# Side-chain substitutions in a minibinder against a Bacillales sigma-70-like protein

The target is a sigma-70-like protein from Bacillales, possibly a single domain of it, with the sequence: MEMTTTKRQELQRKADVLKQYEVYGYQVAYYLLENEQLAAQAATQALIELLKDEQFFNQPESCQKQRTKQLCMKQSLLAKMSVSASNPSLSRT

The starting design is an 84-residue minibinder with the sequence: MSEKTKKLLKKLDKAIEKKSKKEGISKEELKNMAIQLYELLMKEFPNESEENILKALLEAFKSPSTEFKKEDFDEFLKKLFKGN

Modelled complex:
Amino acid sequence: MEMTTTKRQELQRKADVLKQYEVYGYQVAYYLLENEQLAAQAATQALIELLKDEQFFNQPESCQKQRTKQLCMKQSLLAKMSVSASNPSLSRT
Amino acid sequence: MSEKTKKLLKKLDKAIEKKSKKEGISKEELKNMAIQLYELLMKEFPNESEENILKALLEAFKSPSTEFKKEDFDEFLKKLFKGN
């Protein structure tokens, strides 16, 4: 299915904004997951969620950064919970 | 403890109960997991407010447990822009 030129341009604008937060989101996820592949995936899921959040793109950069952090924390927790469901002992030290 | 924190804790308890019933995971197991994840968030983000930490925890526990699909954001964007 082909998008209109205006819809494609708006999607590109949103993608460019989200790419600004990709490294930051990865860093947040890496603090929690300590695994490059899982951190990249969690950050990716957070950015996909943000793409669907129209309000996000109307917020100032400080709010965008905080929202990105919040969703990366959420997605990292989901990743940890998925590992826990496969292995009932979450890391004990 | 603030009223916002109390409300979030009540919502988290309800989310744990609901998840326990829907997915067949014991309530005790989920509570222990929530405590461990809360402590992890506090450790890794010491300047983050308790309210925001609890919000992230609540959102995670409200989400269904599904296999986590690994996908690169660049790959996602490529599929999106192909117009499929």
């Amino acid at each position: 299915m082909e998008m209109t030129t205006t819809k494609r341009q708006e999607l590109q604008r949103k993608a460019d904004v989200l790419k600004q937060y990709e490294v930051y989101g990865y860093q947040v996820a890496y603090y929690l997951l300590e695994n490059e592949q899982l951190a990249a995936q969690a950050a990716t899921q957070a950015l996909i969620e943000l793409l669907k959040d129209e309000q996000f793109f109307n917020q100032p950069e400080s709010c965008q950064k905080q929202r990105t952090k919040q969703l990366c924390m959420k997605q990292s927790l989901l990743a940890k919970m998925s590992v826990s469901a496969s292995n009932p002992s979450l890391s004990r030290t | 403890m603030s009223e916002k924190t109390k409300k979030l804790l009540k919502k988290l308890d309800k989310a744990i109960e609901k998840k326990s019933k829907k997915e067949g995971i014991s309530k005790e197991e989920l509570k222990n997991m929530a405590i461990q994840l809360y402590e992890l968030l506090m450790k890794e983000f010491p300047n983050e407010s308790e309210e925001n930490i609890l919000k992230a925890l609540l959102e995670a526990f409200k989400s269904p447990s599904t296999e986590f699909k690994k996908e690169d954001f660049d790959e996602f964007l490529k599929k999106l822009f192909k117009g499929n």

The site is almost entirely helical. In the starting complex, binder helices 2 and 3 and the loop between them cover a largely nonpolar surface that includes target Tyr31, Leu32, Met73, Leu77, Leu78 and Met81. Binder helix 4 lies along a second surface, which includes target Leu11, Ala15, Leu18, Leu47 and Ile48.

All structures and binding outcomes described here are computed predictions, with no measurements behind them. Each variant is compared with its parent, the best design up to that point.

## 1. Phe68Leu

Taken alone, Phe68Leu is predicted to make the binder hold the target more tightly. Binder position 68 lies in the loop between helices 3 and 4, where phenylalanine rests against target Gln41, Ala42 and Gln45. Leucine keeps Gln41 and exchanges the others for target Ala79. A smaller, branched side chain may fit between these target helices more easily than a rigid ring. This variant becomes the parent.

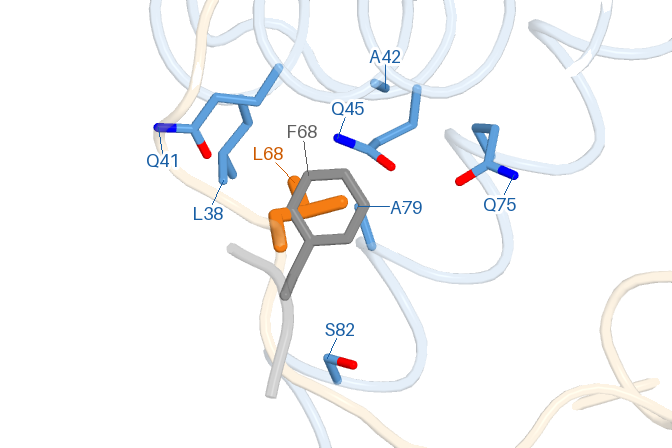
Phe68Leu, with the old side chain in gray, the new one in orange and target residues, including Gln41, Ala42, Gln45 and Ala79, in blue. Here and below, any dashes link polar atoms that lie close in one sampled model; only those that persist from model to model count as bonds in the text.

## 2. Glu67Gly

If Glu67Gly is made, modelled binding is compromised. The glutamate, in the same binder loop, only grazes target Ser82, and glycine has no lasting target contact. So small a loss hardly explains the result, although glycine may make the loop more flexible and thus costlier to order on binding. The parent is retained.

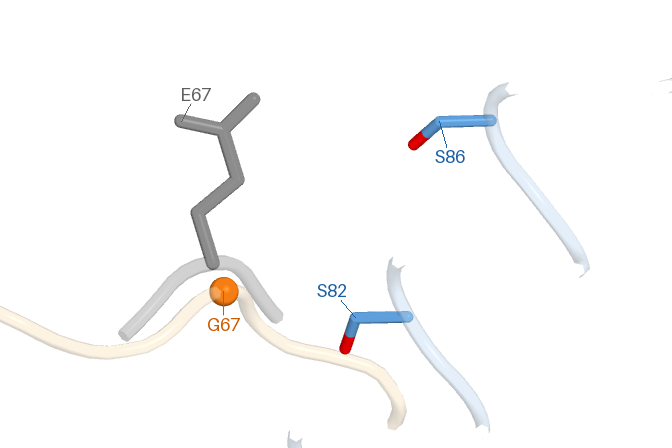
Glu67Gly beside target Ser82 and Ser86.

## 3. Phe61Tyr

Phe61Tyr is expected to weaken binding greatly. Either ring at this position in binder helix 3 lies against target Met81, so the contacts do not account for the difference. One possibility is that the added hydroxyl enters a nonpolar environment where it sheds water without finding a hydrogen-bond partner. Phe61 stays.

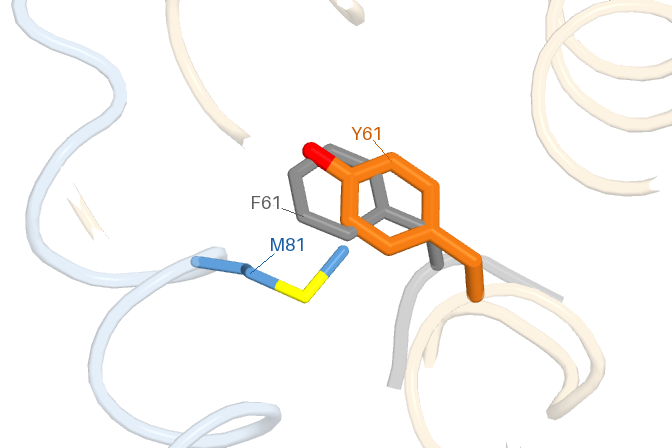
Phe61Tyr beside target Met81.

## 4. Phe45Trp and Glu71Met

Phe45Trp with Glu71Met yields a binder predicted to grip the target far less firmly than the parent. Binder Phe45, in the loop after helix 2, nestles among target Val28, Tyr31, Leu32, Lys69 and Met73. Tryptophan loses Tyr31 and Leu32, and the hydrogen bonds from binder Glu48 and Asn52 to target Gln66 and Gln70 disappear, although binder Met33 gains target Ser84.

Binder loop position 71 is peripheral, brushing target Thr44 as glutamate and also Ile48 as methionine. An oversized indole at position 45 is therefore the likelier cause, though the pairing does not isolate it. Neither substitution is kept.

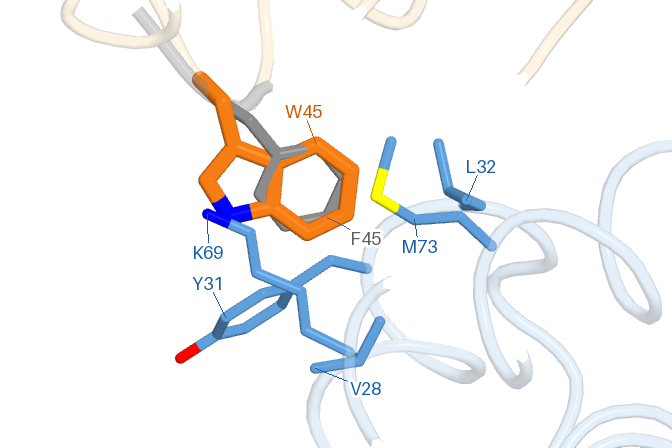
Phe45Trp among target Val28, Tyr31, Leu32, Lys69 and Met73.

## 5. Leu40Tyr and Ala60Glu

Taken together, Leu40Tyr and Ala60Glu give a variant predicted to bind much less tightly. In the parent, Leu40 of helix 2 meets target Leu32 and Lys80, while Ala60 of helix 3 sits against target Leu77 and Leu78. The variant cannot be placed reliably on the target, so its contacts are unknown. A carboxylate facing leucines would plausibly be costly, but crowding by the tyrosine could also contribute. The parent stands.

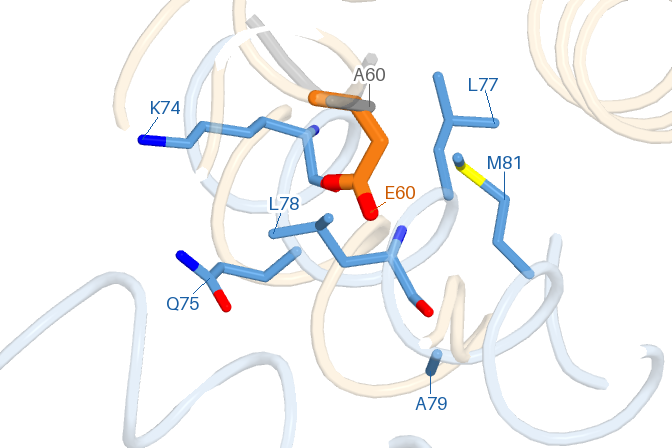
Ala60Glu, with the variant laid onto the parent's pose, near target Lys74, Leu77, Leu78 and Met81.

## 6. Glu44Lys and Phe76Tyr

If Glu44Lys and Phe76Tyr are made, predicted binding improves. Glu44, at the end of binder helix 2, touches target Leu32 but places its negative charge near target Glu34. Lysine forms a salt bridge with Glu34, lies along target Tyr31 and Leu32, and hydrogen-bonds to the Tyr31 backbone.

In binder helix 4, Tyr76 keeps the phenylalanine's contact with target Ile48 but loses Leu51, and binder Leu68 also parts from target Gln41. Turning repulsion into attraction is the more evident explanation, although the effects are not separated. Both substitutions pass into the new parent.

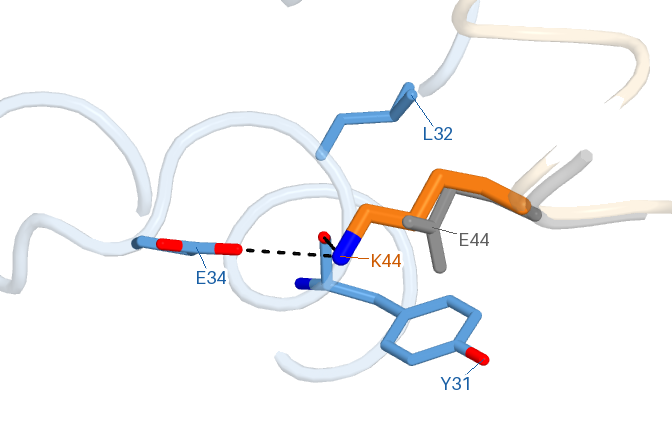
Glu44Lys beside target Tyr31, Leu32 and Glu34.

## 7. Lys44Glu and Phe45Ile

Lys44Glu with Phe45Ile is expected to weaken binding severely. Returning binder position 44 to glutamate removes the lysine's salt bridge, hydrogen bond and packing, and again sets a like charge near target Glu34. Binder Ile45 retains target Leu32 and Met73 but no longer reaches Val28, Tyr31 or Lys69. Repulsion and an underfilled pocket probably both contribute, and neither substitution is carried forward.

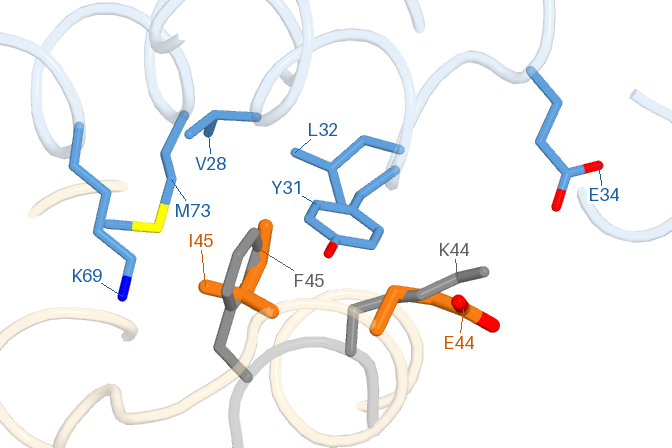
Lys44Glu and Phe45Ile with target Val28, Tyr31, Leu32, Glu34, Lys69 and Met73.

## 8. Asn47Asp

Asn47Asp yields a binder modelled to grip the target about as firmly as the parent. Position 47 lies in the loop between binder helices 2 and 3, and neither residue makes a persistent target contact. The added charge is presumably accommodated by solvent. The parent keeps Asn47.

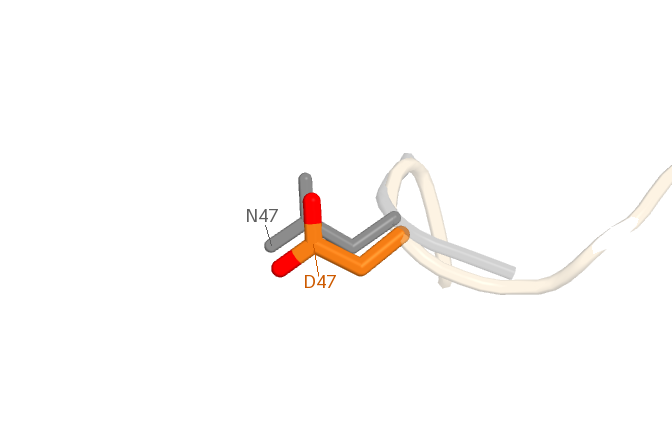
Asn47Asp, with no target residue close enough to be drawn.

## 9. Lys19Tyr and Lys44Ile

As a pair, Lys19Tyr and Lys44Ile are predicted to loosen binding. At position 19 of binder helix 1, tyrosine contacts target Met81 as lysine does, though binder Leu37 loses its own contact with that methionine. Binder Ile44 still lies against target Tyr31 and Leu32 but cannot supply the salt bridge to Glu34 or the hydrogen bond to the Tyr31 backbone. This suggests that packing is only part of the contribution of Lys44, without excluding a cost from Tyr19. The parent is unchanged.

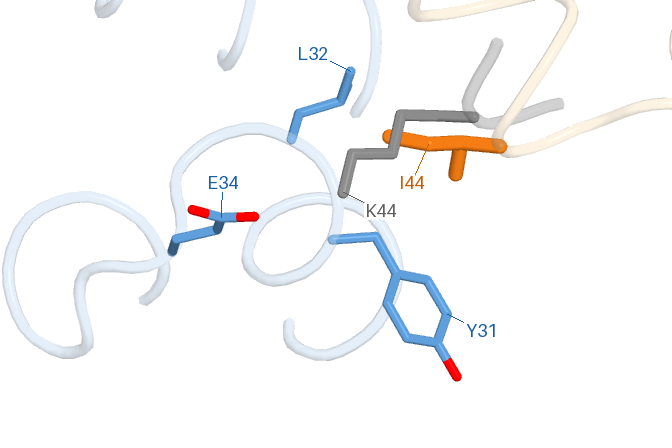
Lys44Ile beside target Tyr31, Leu32 and Glu34.

## 10. Phe81Val

If Phe81Val is made, computed binding is essentially untouched. Phe81, near the end of binder helix 4, lies against target Arg8, Leu11 and Gln12 and makes a backbone hydrogen bond to Arg8. Valine only skims target Met3, Arg8 and Leu11. Binder Asp74 is also no longer close to the like charge of target Glu22, which might offset the lost packing; alternatively, this end of the helix may contribute little. Phe81 is retained.

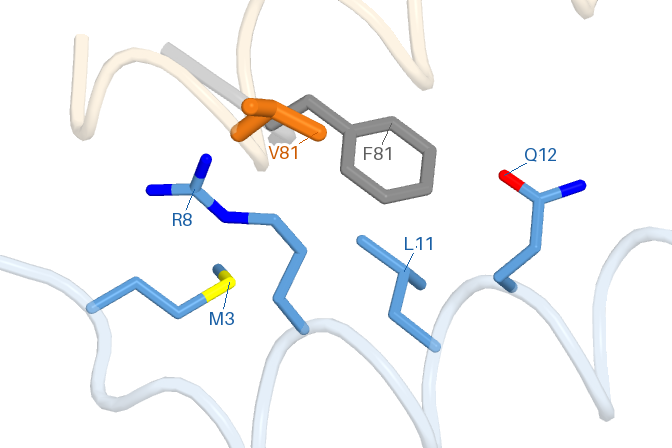
Phe81Val near target Met3, Arg8, Leu11 and Gln12.

## 11. Ala60Val and Phe81Leu

Ala60Val with Phe81Leu is expected to weaken binding. Binder Val60 adds target Lys74 and Met81 to the alanine's contacts with Leu77 and Leu78, and binder Glu59 gains salt bridges to target Arg67 and Lys74. However, binder Lys19, Leu37 and Leu57 lose target Met81, Lys80 and Leu77, respectively. Binder Leu81 keeps the backbone hydrogen bond to target Arg8, but its packing shrinks to Leu11.

Because position 81 tolerates valine, suspicion falls on position 60, where extra bulk may prop the helices apart. Contacts gained at one residue can thus coincide with losses among its neighbours. Neither substitution is adopted.

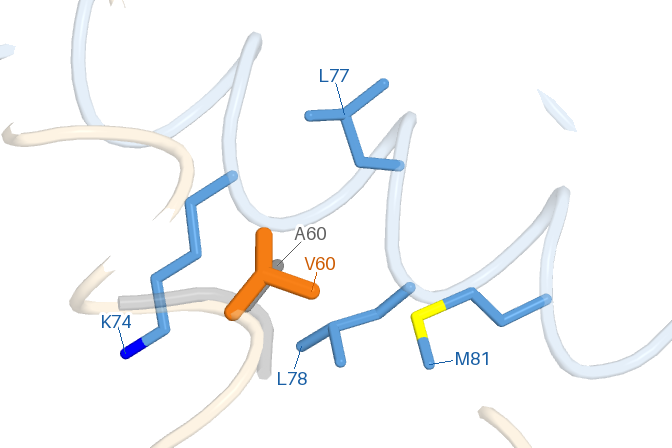
Ala60Val among target Lys74, Leu77, Leu78 and Met81.

## 12. Leu80Pro

Taken alone, the Leu80Pro variant is predicted to bind far less tightly than the parent. Leu80 in binder helix 4 rests on target Leu11, whereas proline makes only glancing contact with target Lys19. The binder shifts on the target, its Phe73 losing target Leu18 and Lys19 and its Leu57 losing target Leu77. Proline lacks the amide hydrogen needed for helical hydrogen bonding, so distortion of helix 4 could explain these distant losses. Leu80 stays.

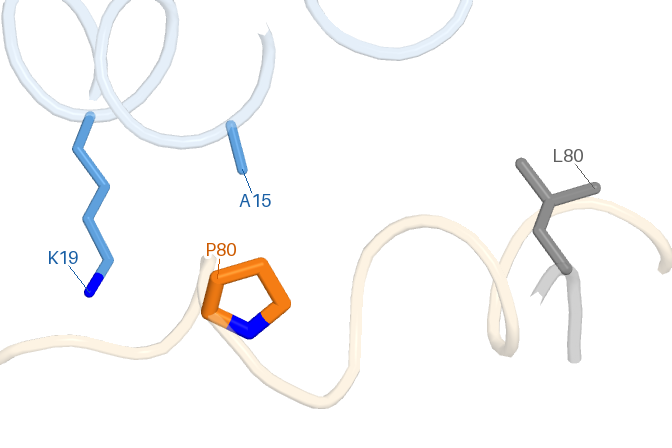
Leu80Pro, with the parent binder laid onto the new pose, near target Ala15 and Lys19.

## 13. Ala56Ile and Asp72Gly

Ala56Ile with Asp72Gly yields a binder predicted to grip the target more firmly. Ala56 in binder helix 3 reaches only target Met73, while isoleucine extends across Gln70, Met73 and Lys74. Binder loop position 72 just brushes target Thr44 as either residue. Binder Lys44 gains a backbone hydrogen bond to target Tyr31, binder Asn52 loses its bond to target Gln70, and binder Leu57 and Phe73 part from target Leu77 and Lys19, respectively.

Isoleucine plausibly fills spare room over the methionine and the aliphatic stems of its neighbours, but glycine may also relax the loop. Both substitutions enter the new parent.

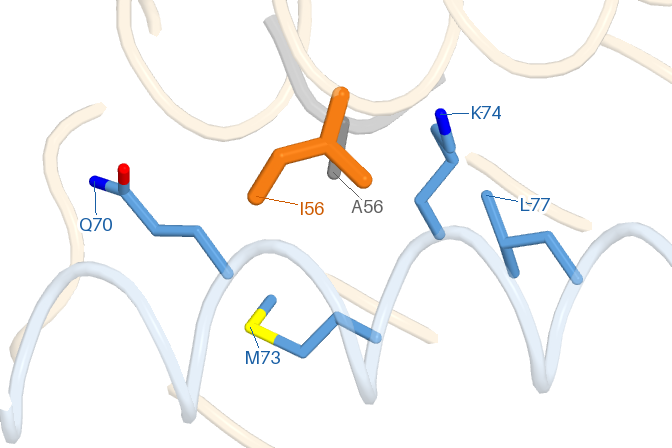
Ala56Ile beside target Gln70, Met73, Lys74 and Leu77.

## 14. Leu41Tyr and Phe73Leu

If Leu41Tyr and Phe73Leu are made, predicted binding suffers. In binder helix 2, Tyr41 keeps target Leu32 and Leu77, adds Met73, and hydrogen-bonds to the target backbone at Met73 and Leu77. Nearby, however, binder Leu40 and Phe45 lose target Leu32 and Val28, and binder Glu48 loses its hydrogen bond to target Gln66.

In helix 4, Leu73 retains target Leu47 but gives up Leu18 and Ile48. Binder Leu57 and Tyr76 regain target Leu77 and Leu51, evidently without compensating. Crowding at position 41, underfilling at position 73, or both may be responsible. The parent is retained.

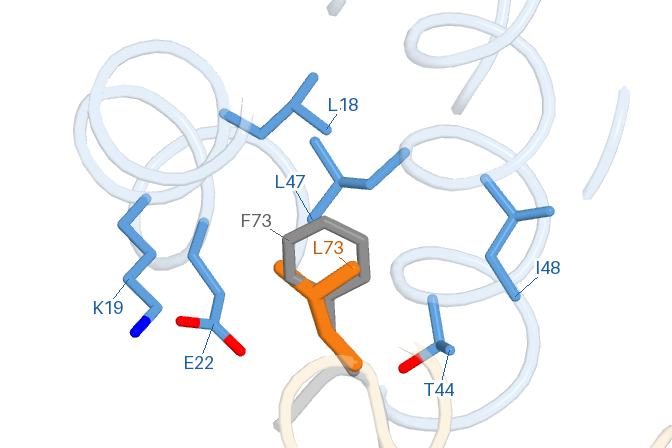
Phe73Leu among target residues including Leu18, Lys19, Leu47 and Ile48.

## 15. Lys44Tyr and Ala60Leu

Lys44Tyr with Ala60Leu is expected to weaken binding sharply. Binder Tyr44 preserves contact with target Tyr31 and Leu32 but forfeits the lysine's hydrogen bonds and its salt bridge to Glu34. Binder Leu60 reaches target Met81 as well as Leu77 and Leu78. As with Val60, binder Lys19 and Leu37 lose target Met81 and Lys80, while binder Glu59 gains salt bridges to target Arg67 and Lys74; here it also approaches the like charge of target Glu49. The recurring pattern suggests crowding at position 60, probably compounded by the missing lysine. Both substitutions are set aside.

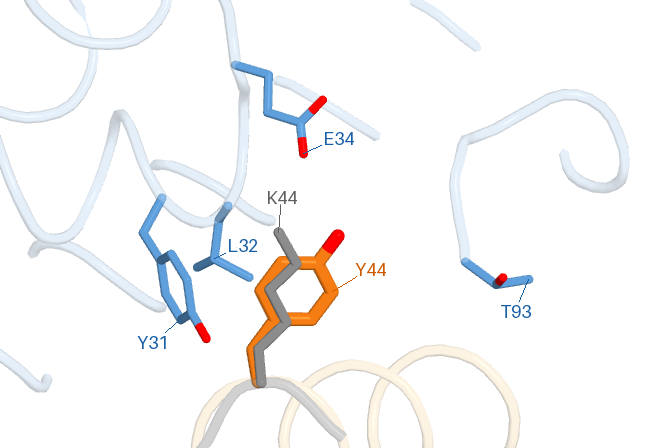
Lys44Tyr near target Tyr31, Leu32, Glu34 and Thr93.

## 16. Ser63Thr and Asn84Ser

Ser63Thr with Asn84Ser yields a binder whose predicted grip is about equal to the parent's. In the loop after binder helix 3, threonine meets target Leu78 just as serine does. At the binder's C-terminus, asparagine has no stable target contact and serine only grazes target Glu2 and Met3. Binder Lys19 loses target Met81 with little apparent consequence. These conservative substitutions are not carried forward.

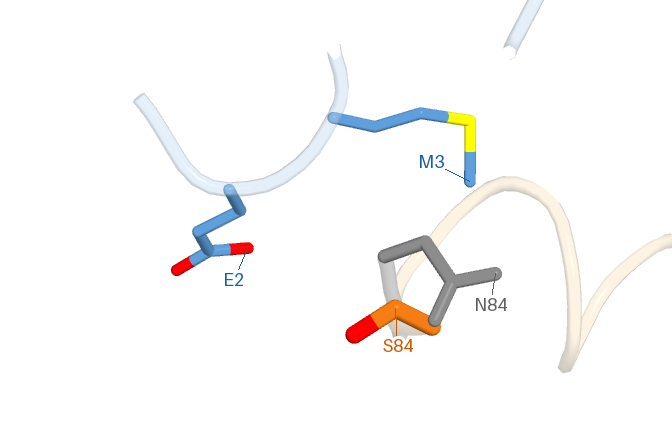
Asn84Ser near target Glu2 and Met3.

## The final design and what the target favors

The best design is variant 13, which carries Glu44Lys, Ala56Ile, Phe68Leu, Asp72Gly and Phe76Tyr. It is predicted to bind far better than the starting design, and its interface is modelled with confidence.

Its sequence is: MSEKTKKLLKKLDKAIEKKSKKEGISKEELKNMAIQLYELLMKKFPNESEENILKILLEAFKSPSTELKKEGFDEYLKKLFKGN

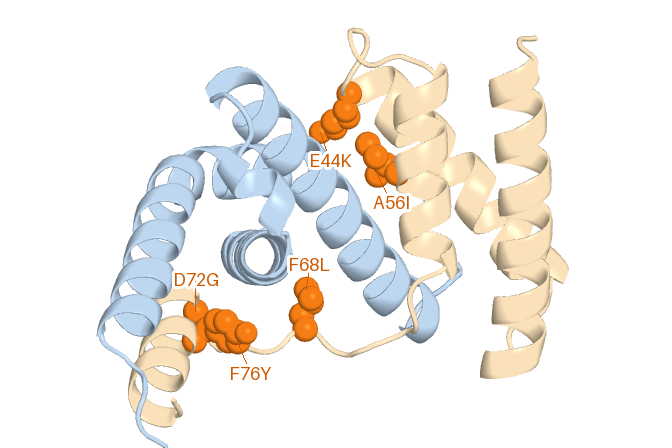
The final complex, with the target in pale blue, the binder in pale orange and the side chains that differ from the start as orange spheres.

The predictions favor a nonpolar binder face whose side chains are matched in size to the target. Binder Leu37, Leu40 and Leu41 cover the patch around target Leu32, Leu77 and Lys80, and Phe45 fills the pocket between target Val28, Tyr31 and Met73. Single substitutions support phenylalanine over tyrosine at binder position 61 and leucine over phenylalanine at 68. Paired substitutions, less decisively, favor isoleucine at 56, alanine at 60, phenylalanine at 73 and lysine at 44, where it combines packing with a charge complementary to target Glu34.

The predictions argue against proline in place of binder Leu80 and against glycine at 67, although glycine at 72 is compatible with the best design. Subject to the uncertainty of paired changes, they also disfavor bulk or charge at binder position 60, tryptophan or isoleucine at 45, tyrosine at 40 or 41, and an acidic or uncharged residue at 44. Binder positions 47, 63, 81 and 84 appear to allow some variation, whereas the central face is best served by side chains that fill the available space without displacing their neighbours.